Mutating a minibinder against the putative HNH nuclease YajD

The target, YajD from Bacillota (possibly one domain of it): MALKKTCACGKIIDYNQKYCKECEKKYEQERRESNKQYDRHVRYSKDNIKYSKFYHSAEWVKVRQVAIVRDHALCQDCLKENRITPYDTVHHIVPIKQDWDKRLDVDNLVCLCESCHQKRHKELK

The starting 84-residue minibinder: NNKKEIEFQYKKMEVMVKHVTKQMKALGDEEAVEEIRKKFDKLRELVKNYDDSEESLREVRKEMKELMKLLDEFEKEFIEKIFQ

The target site comprised helical residues K62, Q65, V66, I68, V69 and L79, and loop residues H72, A73, L74, N82, R83, I84 and P86. The binder's first helix lay mostly along the loops, and its third against the stretch from K62 to V69. All structures here were computed, so every effect on binding is a prediction.

Each step mutated the template, meaning the leading design at that point. Mutations always refer to the binder.

The first step, K11L, replaced a lysine resting on the target's I84. The ranking hardly moved, and the template stayed. Leucine kept the contact, suggesting that the lysine's charge mattered little.

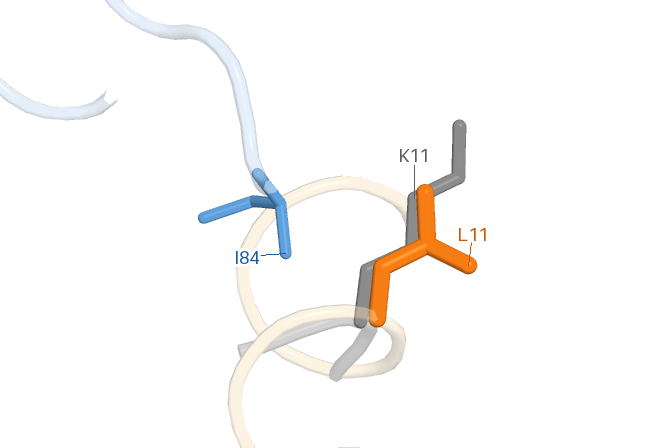
K11L beside target I84, with the old side chain gray, the new one orange and target residues blue. Dashes in these pictures mark polar contacts in a single prediction; the text counts only contacts that most of the models share.

Next, I79Q and F83H changed residues lying against the target's Q65 and K62, respectively. The variant ranked far worse and could not be placed reliably on the target. This end of the third helix may have needed hydrophobic side chains, though either mutation could have been responsible.

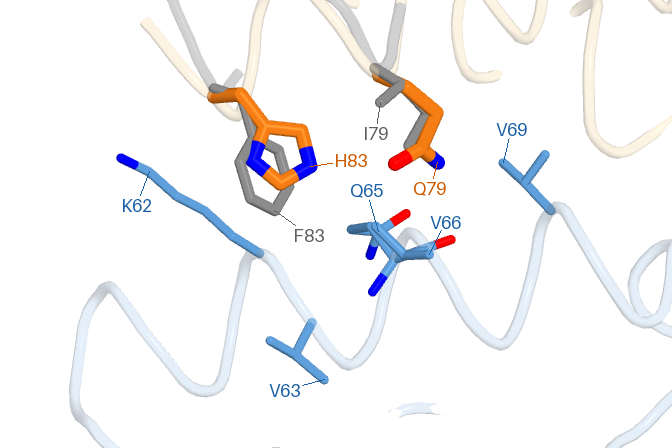
F83H and I79Q overlaid on the earlier pose, near target K62, Q65 and V66.

F8P removed a ring that contacted the target's L79, N82 and I84. It ranked worse. Proline only grazed I84, and besides covering less surface, it probably disturbed the first helix.

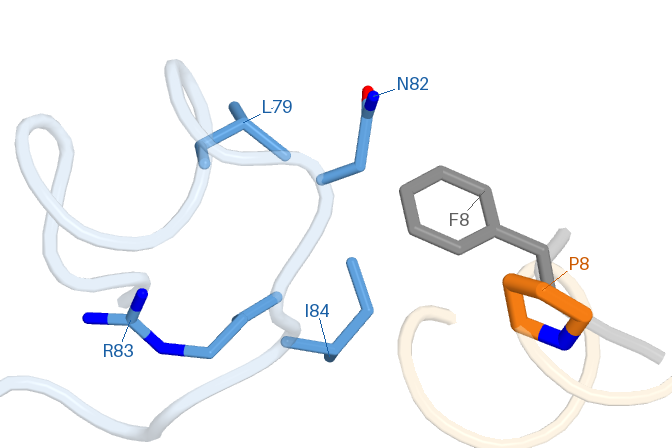
F8P with target L79, N82, R83 and I84.

I82Q altered an isoleucine that just brushed the target's Q65. This too ranked worse. Glutamine made no lasting contact, hinting that even a marginal nonpolar touch was useful here.

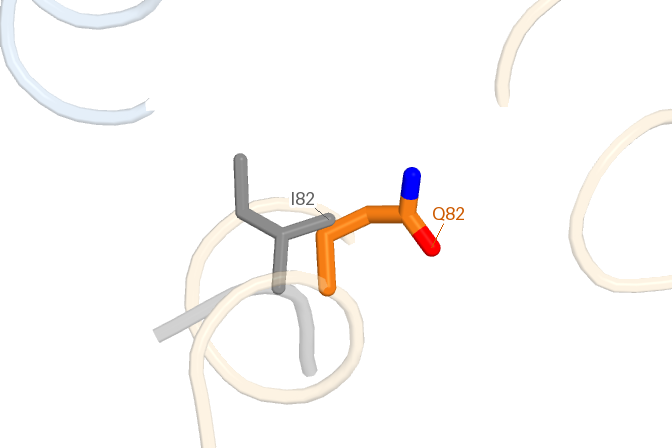
I82Q, with the old binder overlaid on the new pose and no target residue close enough to show.

The following step combined M16L, E75F, F78D and F83Y, at positions touching the target's H72, V69, Q65 and K62, in that order. The result ranked far worse, with no dependable binding geometry. Trading an interface ring for a charge in F78D was a plausible cause, but was not tested alone.

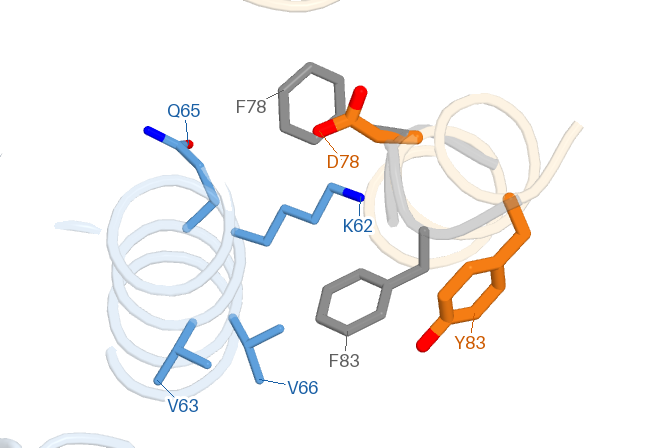
F83Y and F78D overlaid on the earlier pose, near target K62, Q65 and V66.

I82L returned to the isoleucine at the fringe of the target's Q65. It ranked better and became the template. Leucine sat firmly against Q65, probably because branching farther from the backbone suited both the helix and the reach to that side chain.

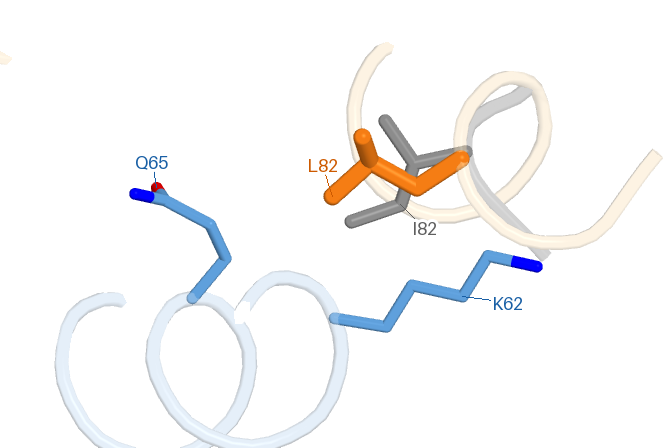
I82L with target K62 and Q65.

Then came K11Q, M16I, H19N and V20T. K11 had touched the target's I84, M16 its H72, and H19 its I68 and A73, while V20 had no regular partner. The set ranked better and was carried forward. Q11 and I16 kept their partners, N19 retained only A73, and T20 stayed out of contact. These contacts did not explain the gain, and no single mutation could be credited.

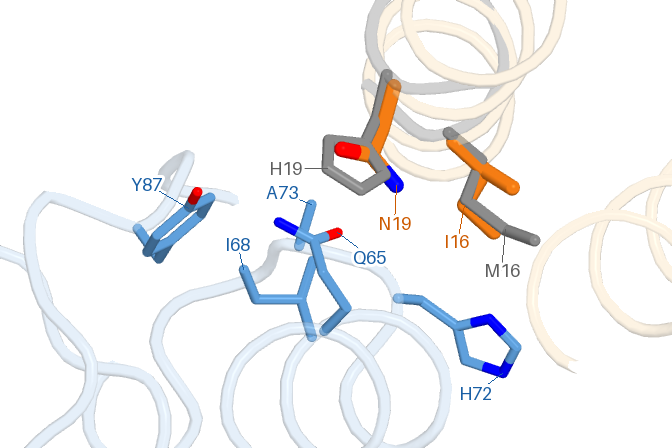
H19N and M16I with target I68, H72 and A73.

F78Q replaced the ring lying against the target's Q65. On its own, it ranked far worse. Glutamine merely skimmed V69, and although binder E75 gained a hydrogen bond to target H72, the first helix lost contacts with I84, L74 and A73. The ring apparently helped seat the whole binder.

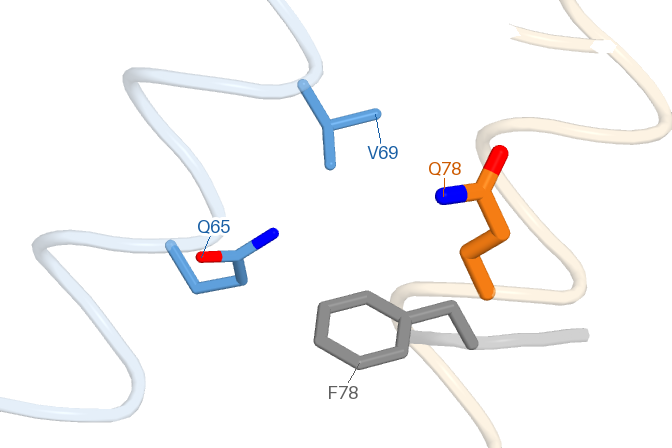
F78Q with target Q65 and V69.

L71I and E75D paired a residue lacking any consistent target contact with one resting on the target's V69. The pair ranked better, giving a new template. I71 remained off the target and D75 stayed on V69. Binder F78 now reached V69 too, while V15 lost target A73 and I79 lost target Q65. The third helix may have settled more favorably, through either mutation or both.

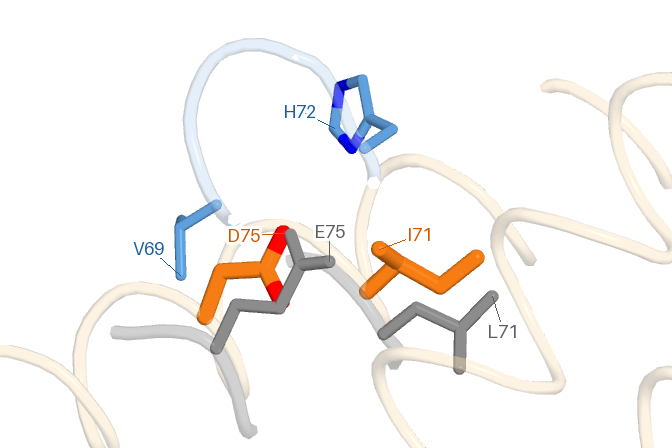
E75D and L71I with target V69 and H72.

Q23R lengthened a residue that lightly touched the target's Q65, I68 and V69. The design ranked worse. Arginine pressed against V69, but binder Q11, V15 and F78 lost their contacts with I84, P86 and Q65, respectively. The longer side chain may have nudged the binder out of position.

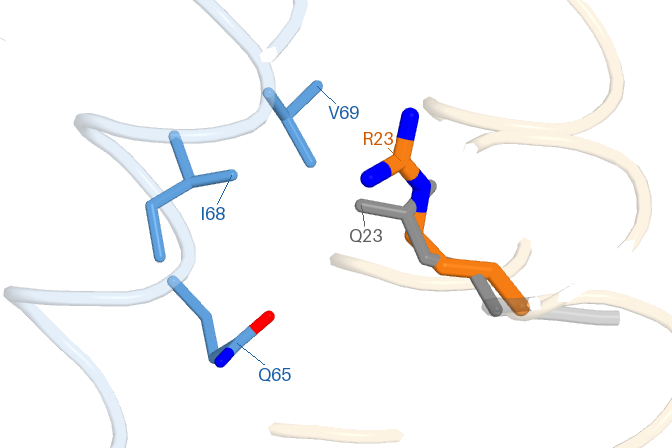
Q23R with target Q65, I68 and V69.

V15Y put a ring where valine had nestled against the target's L74 and P86. A worse ranking followed. Tyrosine added I84, but binder K12 lost L74 and F78 lost Q65, suggesting that extra bulk here displaced other contacts.

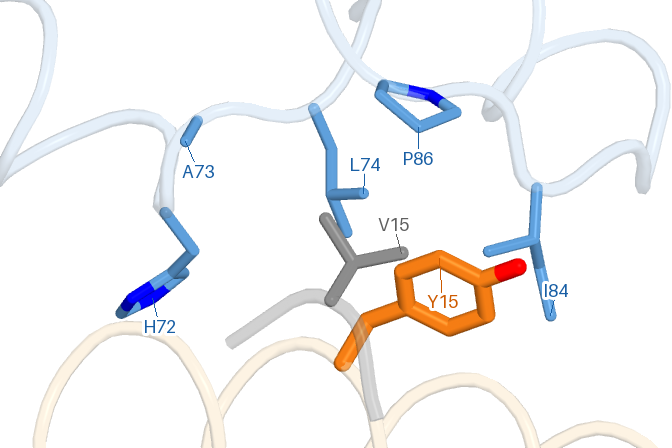
V15Y with target L74, I84 and P86.

K12S, M68N, I79R and F83M came together. K12 had lain across the target's L74, L79 and I84, and M68 had grazed its H72; I79 had covered V66 and V69, and F83 had covered K62 and V66. The variant ranked far worse, and its placement was uncertain. Shortening the lysine and putting a charge against two valines could each have spoiled hydrophobic packing.

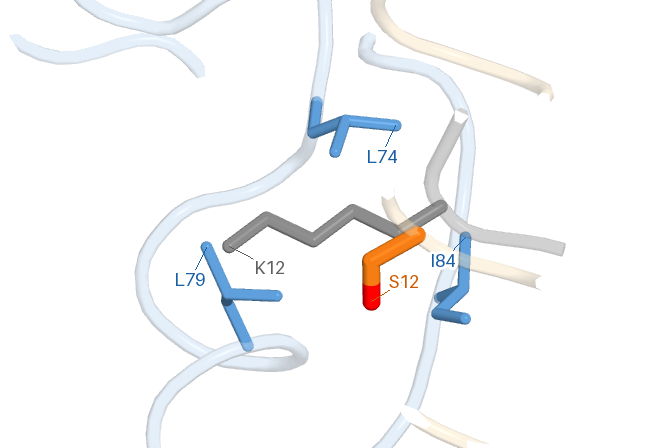
K12S with target L74, L79 and I84.

F8Y and L82Q changed opposite ends of the interface, where F8 met the target's N82 and I84, and L82 met its K62 and Q65. This ranked far worse. Tyrosine kept both partners, whereas glutamine fell out of contact; binder F78 also lost V69, though I79 regained Q65. As with I82Q, a polar residue at 82 seemed the likelier problem.

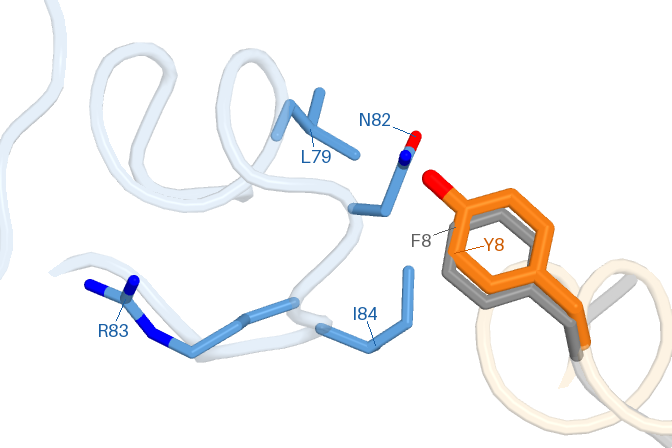
F8Y with target L79, N82, R83 and I84.

F8L and L82M gave those same two anchoring residues different hydrophobic side chains. Again the design ranked far worse. L8 held only the target's I84, M82 had no stable partner, and binder F78 lost V69. Shape, and not just hydrophobicity, appeared to matter at one or both positions.

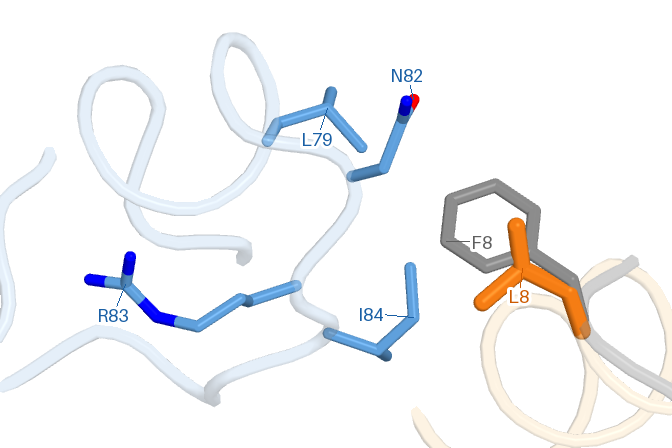
F8L with target L79, N82, R83 and I84.

Another step made K12L, V15F, Q23L and L82D. K12 and V15 had shared the target's patch of L74, L79, I84 and P86, Q23 had skirted Q65, I68 and V69, and L82 had leaned on K62 and Q65. The combination ranked worse. L12 kept only L79, F15 added I84, L23 grazed V69, and D82 lost contact despite having a charge opposite to K62. Binder Q11, N19 and F78 each lost a partner, while I79 gained Q65. The ring at 15 may have crowded the patch as tyrosine seemed to, though its share was unclear.

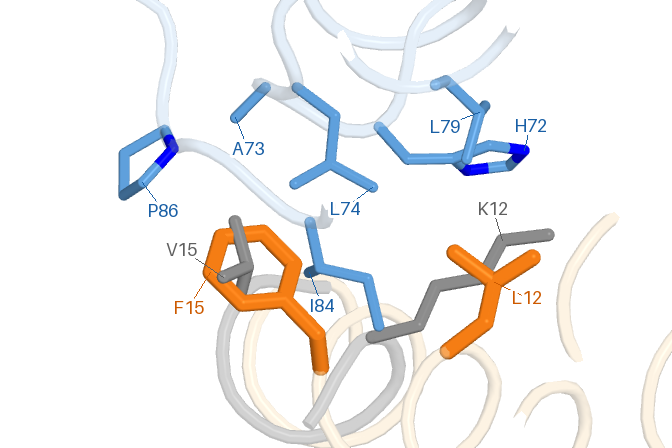
V15F and K12L with target L74, L79, I84 and P86.

F8Y was then combined with D72H, F78L and F83E. F8 had contacted the target's N82 and I84, D72 had brushed its H72, F78 had covered Q65 and V69, and F83 had covered K62 and V66. This design ranked worse. Y8 kept its partners, the new histidine made no lasting contact, L78 held only V69, and E83 touched its partners weakly. Target H72 gained a contact with binder I71 and hydrogen bonds from D75 and, through its backbone, N19. Yet binder Q11, K12 and V15 each lost a contact, so the new bonds apparently could not offset the poorer packing.

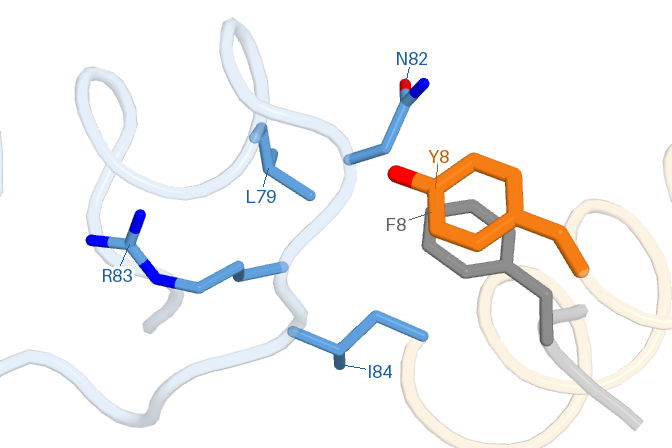
F8Y with target L79, N82, R83 and I84.

D75R and I79G replaced two residues on the target's V69, with I79 also covering V66. They ranked far worse, and the model found no trustworthy arrangement. Glycine probably exposed the valines and weakened the helix, while arginine brought bulk and a reversed charge.

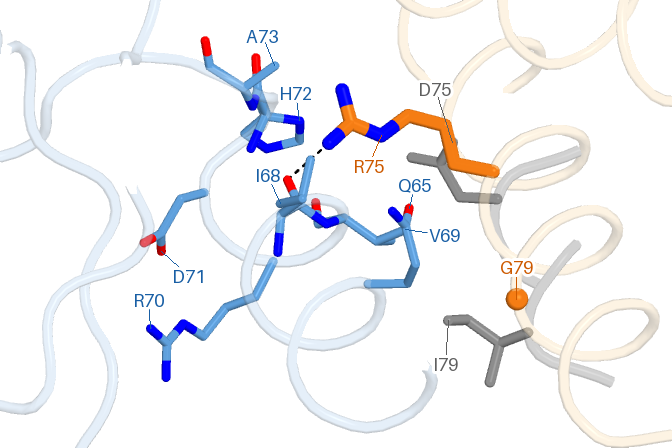
D75R and I79G with target Q65, I68, V69 and H72.

F8N, Q23Y, I79S and L82W altered the residue on the target's N82 and I84, along with three facing its helix from K62 to V69. The outcome was a far worse ranking, without a credible docked position. Two hydrophobic contacts had turned small and polar while two other residues grew bulky, and any of these could have contributed.

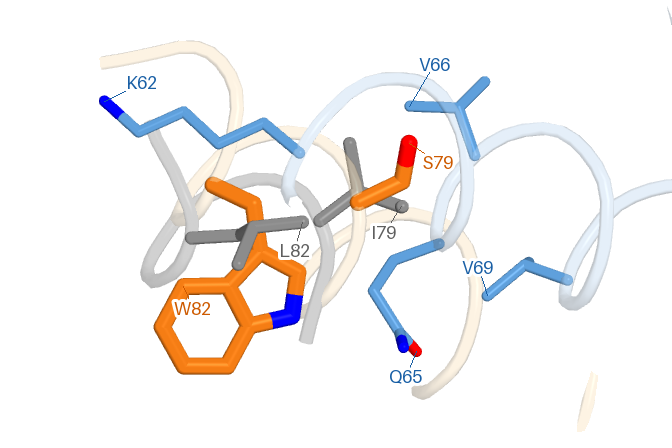
L82W and I79S overlaid on the earlier pose, near target K62, Q65, V66 and V69.

The best design was therefore the template produced by L71I and E75D, which also carried I82L, K11Q, M16I, H19N and V20T. It ranked far better than the start, and its interface was predicted with confidence.

Its sequence: NNKKEIEFQYQKMEVIVKNTTKQMKALGDEEAVEEIRKKFDKLRELVKNYDDSEESLREVRKEMKELMKLIDEFDKEFIEKLFQ

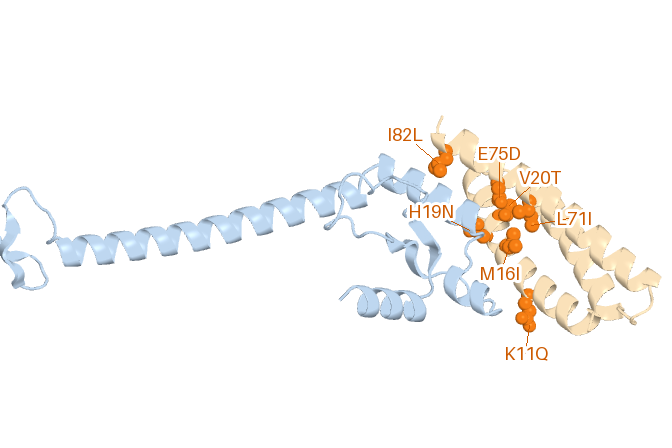
The final complex, with the target pale blue, the binder pale orange and side chains differing from the start as orange spheres.

The predictions favored close, largely nonpolar packing over two parts of this target. Along its loops, they favored the binder's F8 ring on N82 and I84, the long K12 chain across L74, L79 and I84, and a compact V15 on L74 and P86. Binder I16 covered H72 and L74, N19 met A73, and position 11 tolerated different side chains beside I84.

Along the target's helix, they favored the binder's F78 on Q65 and V69, I79 on V66 and V69, L82 on K62 and Q65, and F83 on K62 and V66, with the short D75 beside V69. Single mutations supported F8, V15, F78 and L82 most directly, while the evidence for K12, I79 and F83 came only from combinations. The predictions disfavored proline at 8, rings at 15, arginine at 23, polar residues at 78 or 82, and hydrogen bonds to target H72 gained at the cost of packing elsewhere.